The target here is the Knr4/Smi1-like domain-containing protein from Lysobacter, possibly just one domain of it.

Target sequence: MYRARIIDAGLEGHLPIQGLSPKQIADIEAAQGVVVPSAYRDFLLECGESAGLLCNDAEFFYPALKYLKQDLQEILNDDDEDVRGFEFDLPPNALVIGSYQGRQHDYLICDGTNDPPVHRLVIMKGSTQLHESFTYYIARMIGSYQKAQQDS

Starting binder, the first working design: VEKEEEFVVKGRRYYAYLYREDGLVYFEVYDDDRNRIFEVKKNTEEKDLDFALIVRSVRKQLERGLL

Every structure, contact and outcome below is computed, not measured, so treat all statements about binding as predictions.

## Leu53→Asp

This variant swaps a leucine on the binder's first helix for aspartate. Here's my read on Leu53→Asp: probably a loss in affinity, and a large one. In the working design, Leu53 rests against the target's Ile75, Arg103 and Ile123, so it covers two greasy side chains and the carbon-rich part of an arginine. With Asp53, the model no longer settles on a trustworthy placement for the binder, so there are no new contacts worth reading. The likely reason is that a short, charged side chain is a poor partner for the two isoleucines, even with an arginine nearby. Leu53 stays.

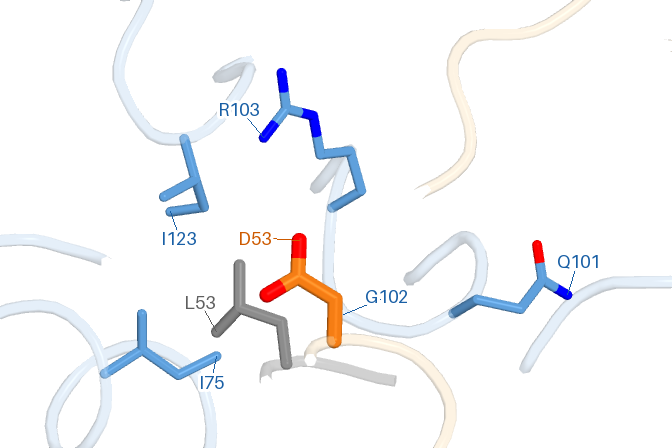
Close-up of Leu53→Asp, with the old side chain in gray, the new one in orange and the target's Ile75, Gln101, Gly102, Arg103 and Ile123 in blue. The close-ups each come from a single predicted structure, whose polar contacts are dashed; a bond that most other predictions lack is treated as absent in the text.

## Arg56→Phe

This swap is also on the first helix, trading a long positive side chain for an aromatic one. The Arg56→Phe variant's affinity for the target is estimated to be close to that of the working design. Arg56 starts out touching the target's Ile75 and forming a salt bridge with Asp78. Phe56 gives up that salt bridge but keeps Ile75 and adds contact with Asp71 and Glu74. My inference is that the extra contact from the ring roughly pays for the lost charge pairing. A tie doesn't replace anything, so Arg56 stays.

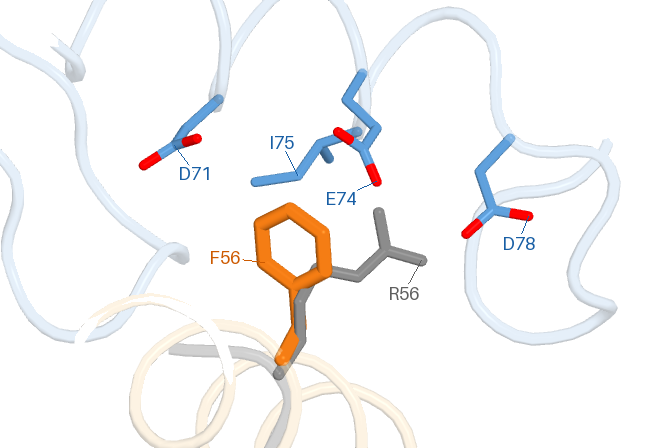
Close-up of Arg56→Phe, with the target's Asp71, Glu74, Ile75 and Asp78 drawn.

## Leu49→Trp

Position 49 is in the loop just ahead of the helix, and this variant puts the largest side chain there. Predicted binding after Leu49→Trp is the same. Leu49 has only a marginal contact with the target's Arg103. Trp49 reaches much more: Asp82, Arg103, Ile123 and Met124. On paper that looks like an upgrade, yet the prediction shows no clear benefit, and the contacts don't explain why. It's a useful reminder that a longer contact list isn't the same thing as tighter binding. The working design keeps Leu49.

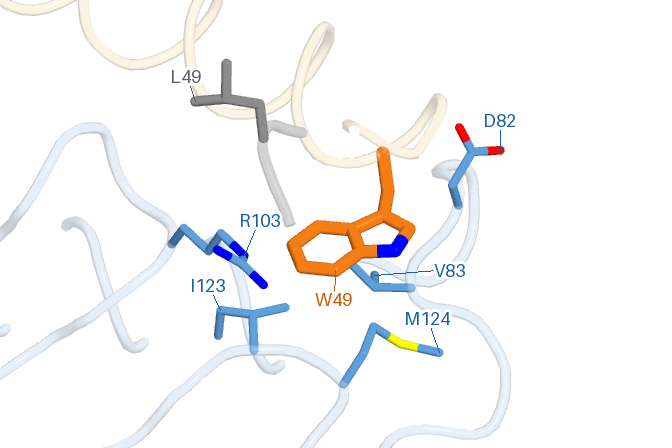
Close-up of Leu49→Trp, with the old binder laid onto the new pose and the target's Asp82, Val83, Arg103, Ile123 and Met124 drawn.

## Leu53→Trp

Back to position 53 on the helix, this time with a swap that stays hydrophobic but gets much bigger. The complex formed by the target and the binder bearing Leu53→Trp is likely looser than with the working design, by a wide margin. Trp53 keeps all of leucine's partners, Ile75, Arg103 and Ile123, and adds the target's Val83 and Gly102. The cost shows up elsewhere: the binder's Val40 loses Gln101, and its Arg56 loses Ile75. The bulk of the indole probably disturbs how the neighbouring residues sit, though that is an inference from those two losses. Leu53 remains in place.

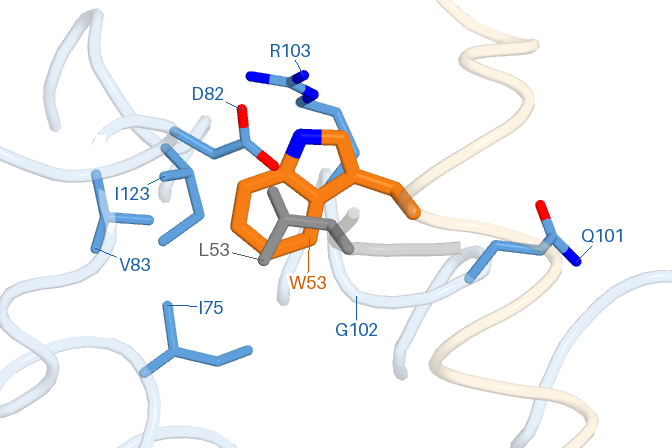
Close-up of Leu53→Trp, with the target's Ile75, Asp82, Val83, Gln101, Gly102, Arg103 and Ile123 drawn.

## Arg64→Ala

Arg64 is near the far end of the same helix, and this swap cuts it back to a methyl group. Here's my read on Arg64→Ala: probably a loss in affinity, again a large one. In the working design, Arg64 lies against the target's Tyr67 and forms a salt bridge with Asp71. Alanine is too short and has no charge, so it can't offer a replacement for either interaction. The model also loses confidence in where the binder sits, so Ala64 has no contacts that can be trusted. Arg64 is kept.

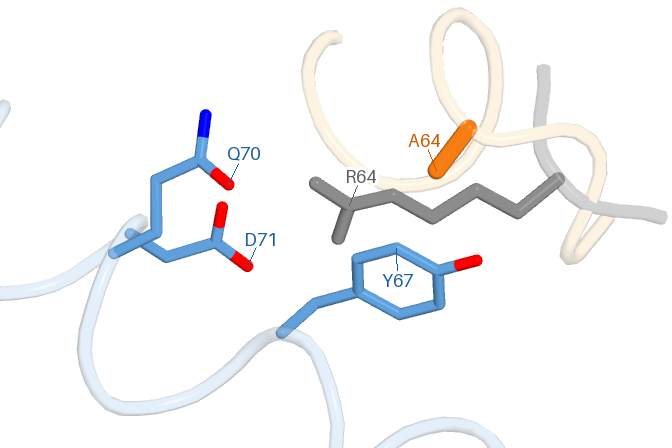
Close-up of Arg64→Ala, with the target's Tyr67, Gln70 and Asp71 drawn.

## Arg64→Glu

Same position, but now the charge is reversed instead of removed. The Arg64→Glu variant's affinity for the target is estimated to be far lower than that of the working design. The arginine's partners are Tyr67 and the negatively charged Asp71. Glu64 would bring a second negative charge towards that aspartate, which plausibly turns an attraction into a repulsion. As with alanine, the prediction gives no dependable binding pose, so I wouldn't read anything into individual contacts. The working design is unchanged.

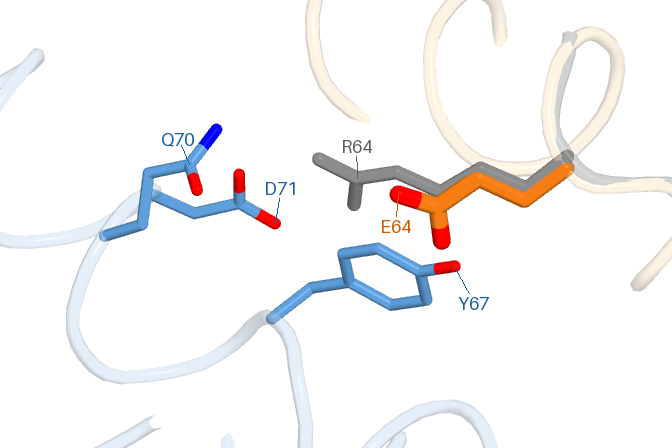
Close-up of Arg64→Glu, with the variant laid onto the earlier design's pose and the target's Tyr67, Gln70 and Asp71 drawn.

## Leu53→Gln

This variant puts a polar but uncharged side chain at position 53, not far from leucine in size. Predicted binding after Leu53→Gln is much weaker. Leucine's contacts with the target's Ile75, Arg103 and Ile123 can't be replaced with any confidence, because the model finds no reliable placement for this binder. Since glutamine carries no charge, polarity alone may be enough to spoil this spot: an amide next to two isoleucines gives up hydrophobic contact. Leu53 stays put.

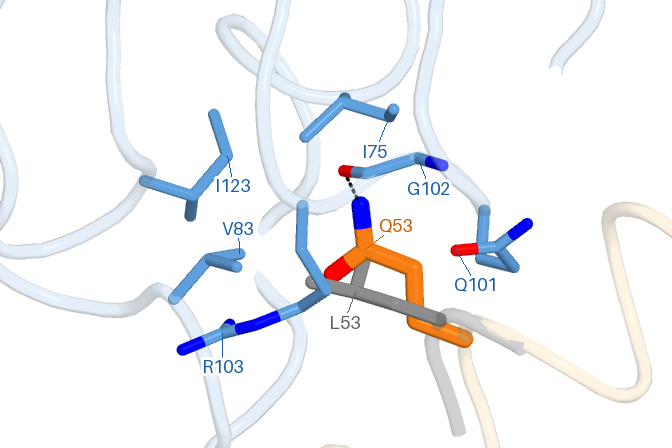
Close-up of Leu53→Gln, with the target's Ile75, Val83, Gln101, Gly102, Arg103 and Ile123 drawn.

## Leu53→Tyr

One more swap at position 53, to an aromatic ring carrying a hydroxyl. The complex formed by the target and the binder bearing Leu53→Tyr is likely looser than with the working design, a plain loss rather than a huge one. Tyr53 still touches the target's Arg103 and Ile123 and picks up Val83, but it loses Ile75. My inference is that a large, partly polar ring suits this site less well than leucine's compact, fully greasy side chain. The working design carries on with Leu53.

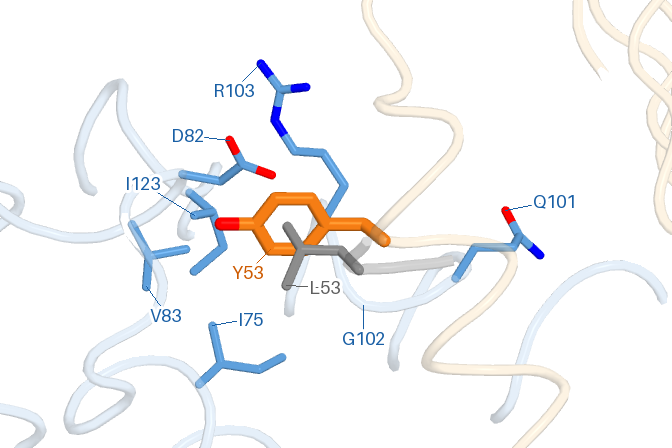
Close-up of Leu53→Tyr, with the target's Ile75, Asp82, Val83, Gln101, Gly102, Arg103 and Ile123 drawn.

## Asp48→Tyr

Asp48 sits in the loop before the helix, and this swap replaces its small negative side chain with a big aromatic one. Here's my read on Asp48→Tyr: probably no real difference. In the working design, residue 48 makes a hydrogen bond to the target's Arg103 through its backbone, not its side chain. In the variant that bond is no longer seen, and Tyr48 has only light contact with Arg103 and Gln104. The flat result suggests that neither the aspartate side chain nor this one hydrogen bond contributes much. Asp48 is retained.

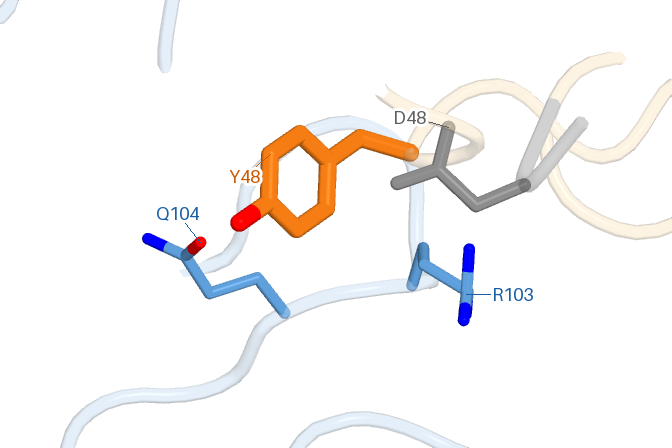
Close-up of Asp48→Tyr, with the target's Arg103 and Gln104 drawn.

## Lys60→Ile

Lys60 is in the middle of the helix, and this variant trades its positive charge for a branched hydrophobic side chain. The Lys60→Ile variant's affinity for the target is estimated to be lower than that of the working design. Lys60 forms a salt bridge with the target's Glu74. Ile60 can't do that, and all it has in exchange is a slight brush with Asp71. Losing a positive charge in front of acidic residues is the likely reason. Lys60 stays.

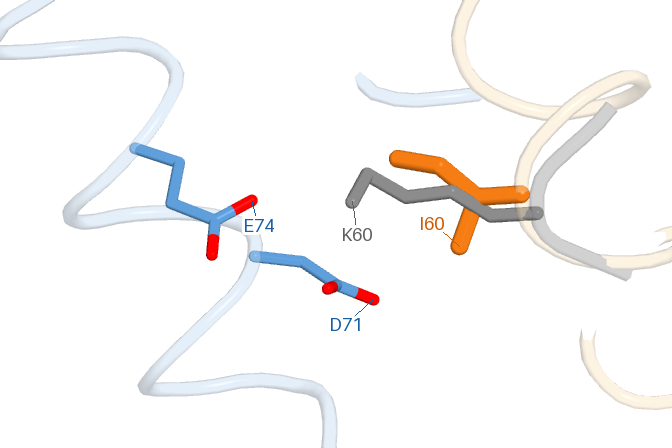
Close-up of Lys60→Ile, with the target's Asp71 and Glu74 drawn.

## Leu49→Phe

This returns to loop position 49 with a smaller aromatic than tryptophan. Predicted binding after Leu49→Phe is the same. Phe49 does about what Leu49 does, with just a marginal contact to the target's Arg103. The one change is at a distance, where the binder's Lys42 gains a hydrogen bond to Gln101. That doesn't move the overall prediction noticeably. With so little contact before or after, a near tie is easy to accept. Leu49 is kept.

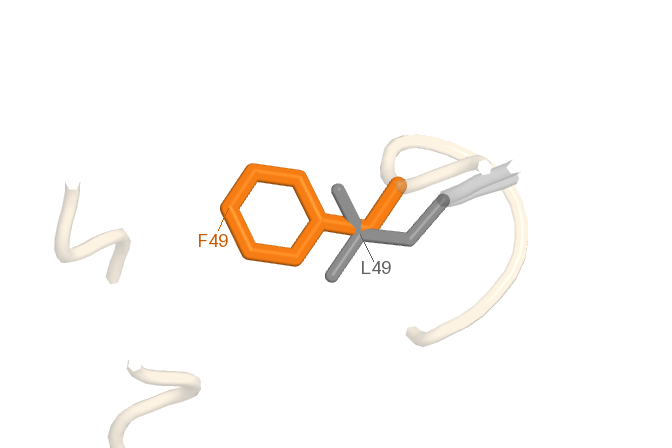
Close-up of Leu49→Phe, where no target residue is close enough to be drawn.

## Arg64→Phe

Here position 64 gets an aromatic side chain, which might be expected to suit a neighbouring tyrosine. The complex formed by the target and the binder bearing Arg64→Phe is likely much looser than with the working design. Arg64 has two partners, Tyr67 and the salt-bridged Asp71, and phenylalanine could only hope to serve the first. The model doesn't give a credible pose, so even that contact can't be confirmed. The missing positive charge is the probable culprit. Arg64 remains.

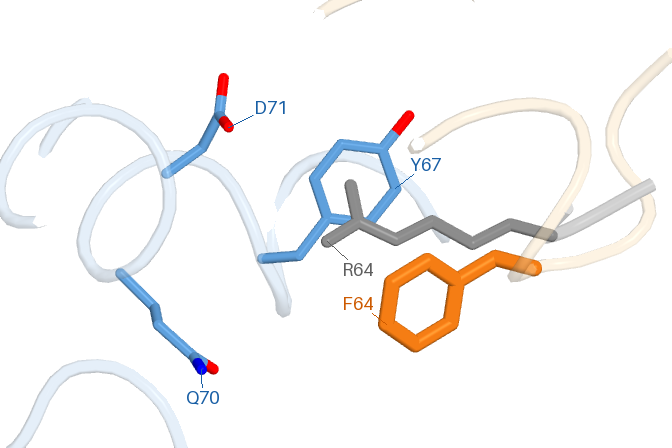
Close-up of Arg64→Phe, with the target's Tyr67, Gln70 and Asp71 drawn.

## Ile54→Ser

Ile54 is near the start of the helix, and this swap makes it smaller and polar. Here's my read on Ile54→Ser: probably a gain in affinity. Ile54 leans on the target's Gln101, and Ser54 still does. In addition, the binder's Leu49 now reaches Gln101 too. A small polar residue may simply be a better neighbour for a polar glutamine than a bulky greasy one, though the contacts only hint at that. Ser54 is carried forward, so the working design now includes it.

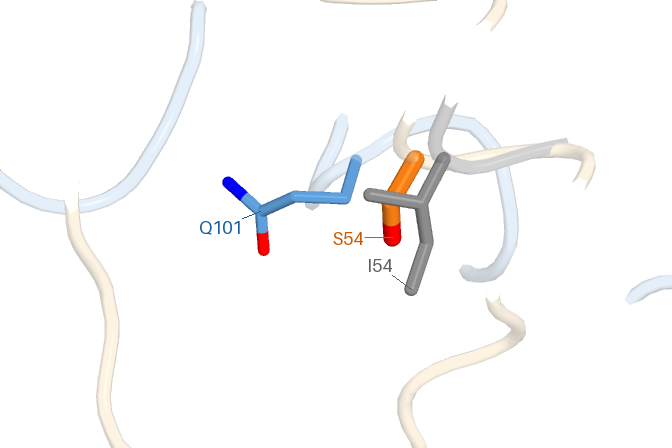
Close-up of Ile54→Ser, with the target's Gln101 drawn.

## Leu66→Phe

Tested on the Ser54 design, this swap enlarges a hydrophobic residue in the loop after the helix. The Leu66→Phe variant's affinity for the target is estimated to be close to that of the working design. Leu66 sits against the target's Pro63 and Ala64. Phe66 keeps both and adds Tyr67, while the binder's Phe38 gains contact with Gln101. None of this produces a clear change, and the contacts don't say why. Leu66 stays.

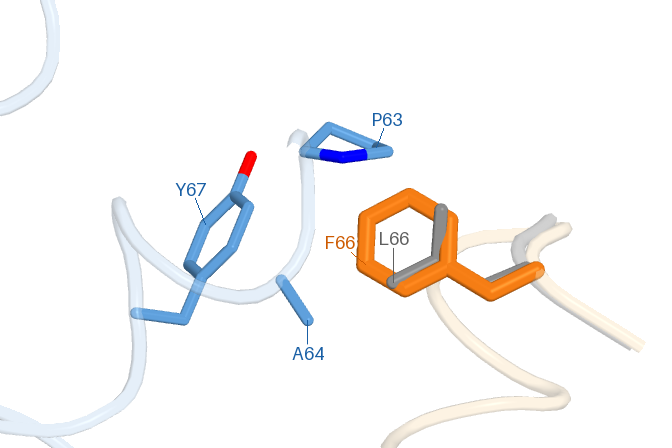
Close-up of Leu66→Phe, with the target's Pro63, Ala64 and Tyr67 drawn.

## Ala52→Tyr

Ala52 is at the beginning of the helix, and this swap replaces a tiny side chain with a large aromatic one that has a hydroxyl. Predicted binding after Ala52→Tyr is stronger. Ala52 has little more than a glancing contact with the target's Asp82. Tyr52 makes a hydrogen bond to Asp78 and lies against Asp78, Asp80, Asp82 and Val83. Elsewhere, the binder's Phe38 gains Gln101, Lys47 gains Lys125 and Leu53 gains Val83, while Arg56 gives up its salt bridge with Asp78. Tyrosine likely works because it offers both a broad surface and a polar group to an acidic loop. The working design now has Ser54 and Tyr52.

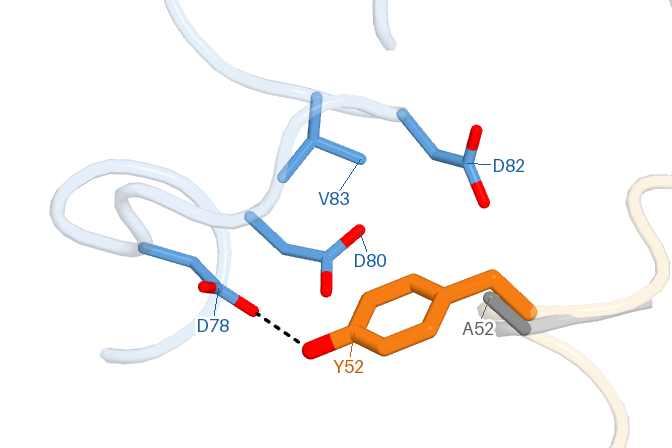
Close-up of Ala52→Tyr, with the target's Asp78, Asp80, Asp82 and Val83 drawn.

## Arg56→His

With Tyr52 in place, Arg56 has a salt bridge with the target's Glu74 and touches Ile75. This variant swaps it for histidine. The complex formed by the target and the binder bearing Arg56→His is likely looser than with the working design. His56 keeps only a faint contact with Glu74, and the binder also loses Phe38's contact with Gln101 and Lys47's with Lys125. Histidine is shorter and usually mostly uncharged, so it is probably a weak stand-in here. Arg56 stays.

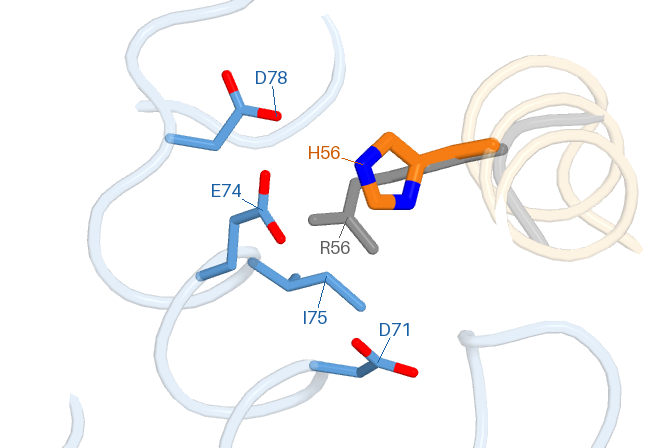
Close-up of Arg56→His, with the target's Asp71, Glu74, Ile75 and Asp78 drawn.

## Asp48→Glu

The last variant lengthens the acidic side chain at loop position 48 by one carbon. Here's my read on Asp48→Glu: probably no real difference. Asp48 grazes the target's Arg103 in the current working design, and Glu48 does the same. The binder's Lys47 loses its contact with Lys125, with no visible penalty. Keeping the charge and adding a little length changes very little at a position with so little contact. Asp48 stays.

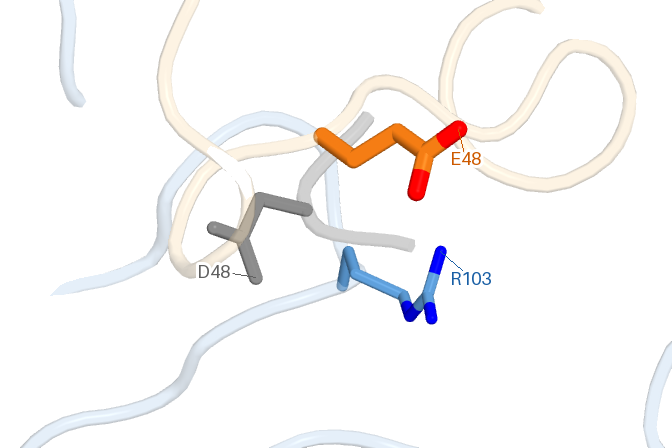
Close-up of Asp48→Glu, with the target's Arg103 drawn.

## Where it ends up

The best design overall is the starting binder with Ala52→Tyr/Ile54→Ser, and it is predicted to bind far better than the start.

Final sequence: VEKEEEFVVKGRRYYAYLYREDGLVYFEVYDDDRNRIFEVKKNTEEKDLDFYLSVRSVRKQLERGLL

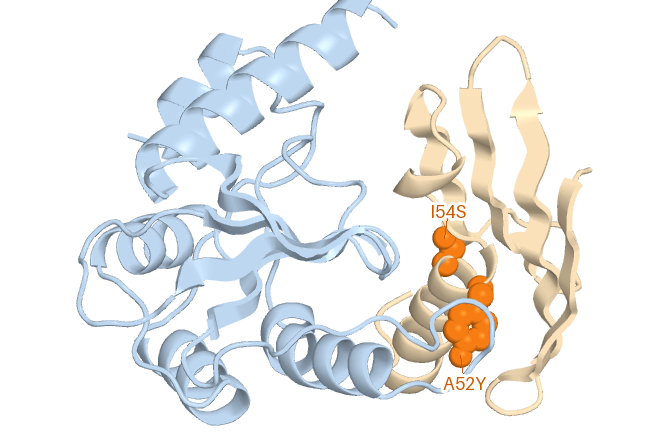
The whole final complex, with the target in pale blue, the binder in pale orange and the side chains that differ from the start as orange spheres.

## What this target wants from a binder

The predictions favor a binder helix with one greasy anchor and a row of positive charges. The anchor is position 53, facing the target's Ile75, Arg103 and Ile123. Leucine beats everything tried there: avoid polar or charged residues, and don't assume a bigger aromatic will help.

Position 64 needs arginine, for Tyr67 and Asp71. Removing the charge, reversing it or replacing it with an aromatic ring is each predicted to be very costly. Lysine at 60 is worth keeping for Glu74, at least over isoleucine. Position 56 is less clear-cut: phenylalanine ties with arginine in the starting design, but histidine loses once Tyr52 is present, and phenylalanine isn't tested in that later background.

At the start of the helix, tyrosine at 52 suits the acidic loop of Asp78, Asp80 and Asp82, with Val83 beside it. Serine at 54 is favored over isoleucine next to Gln101. Positions 48, 49 and 66 tolerate the swaps tried without clear gain, so they are poor places to look for affinity by adding bulk alone.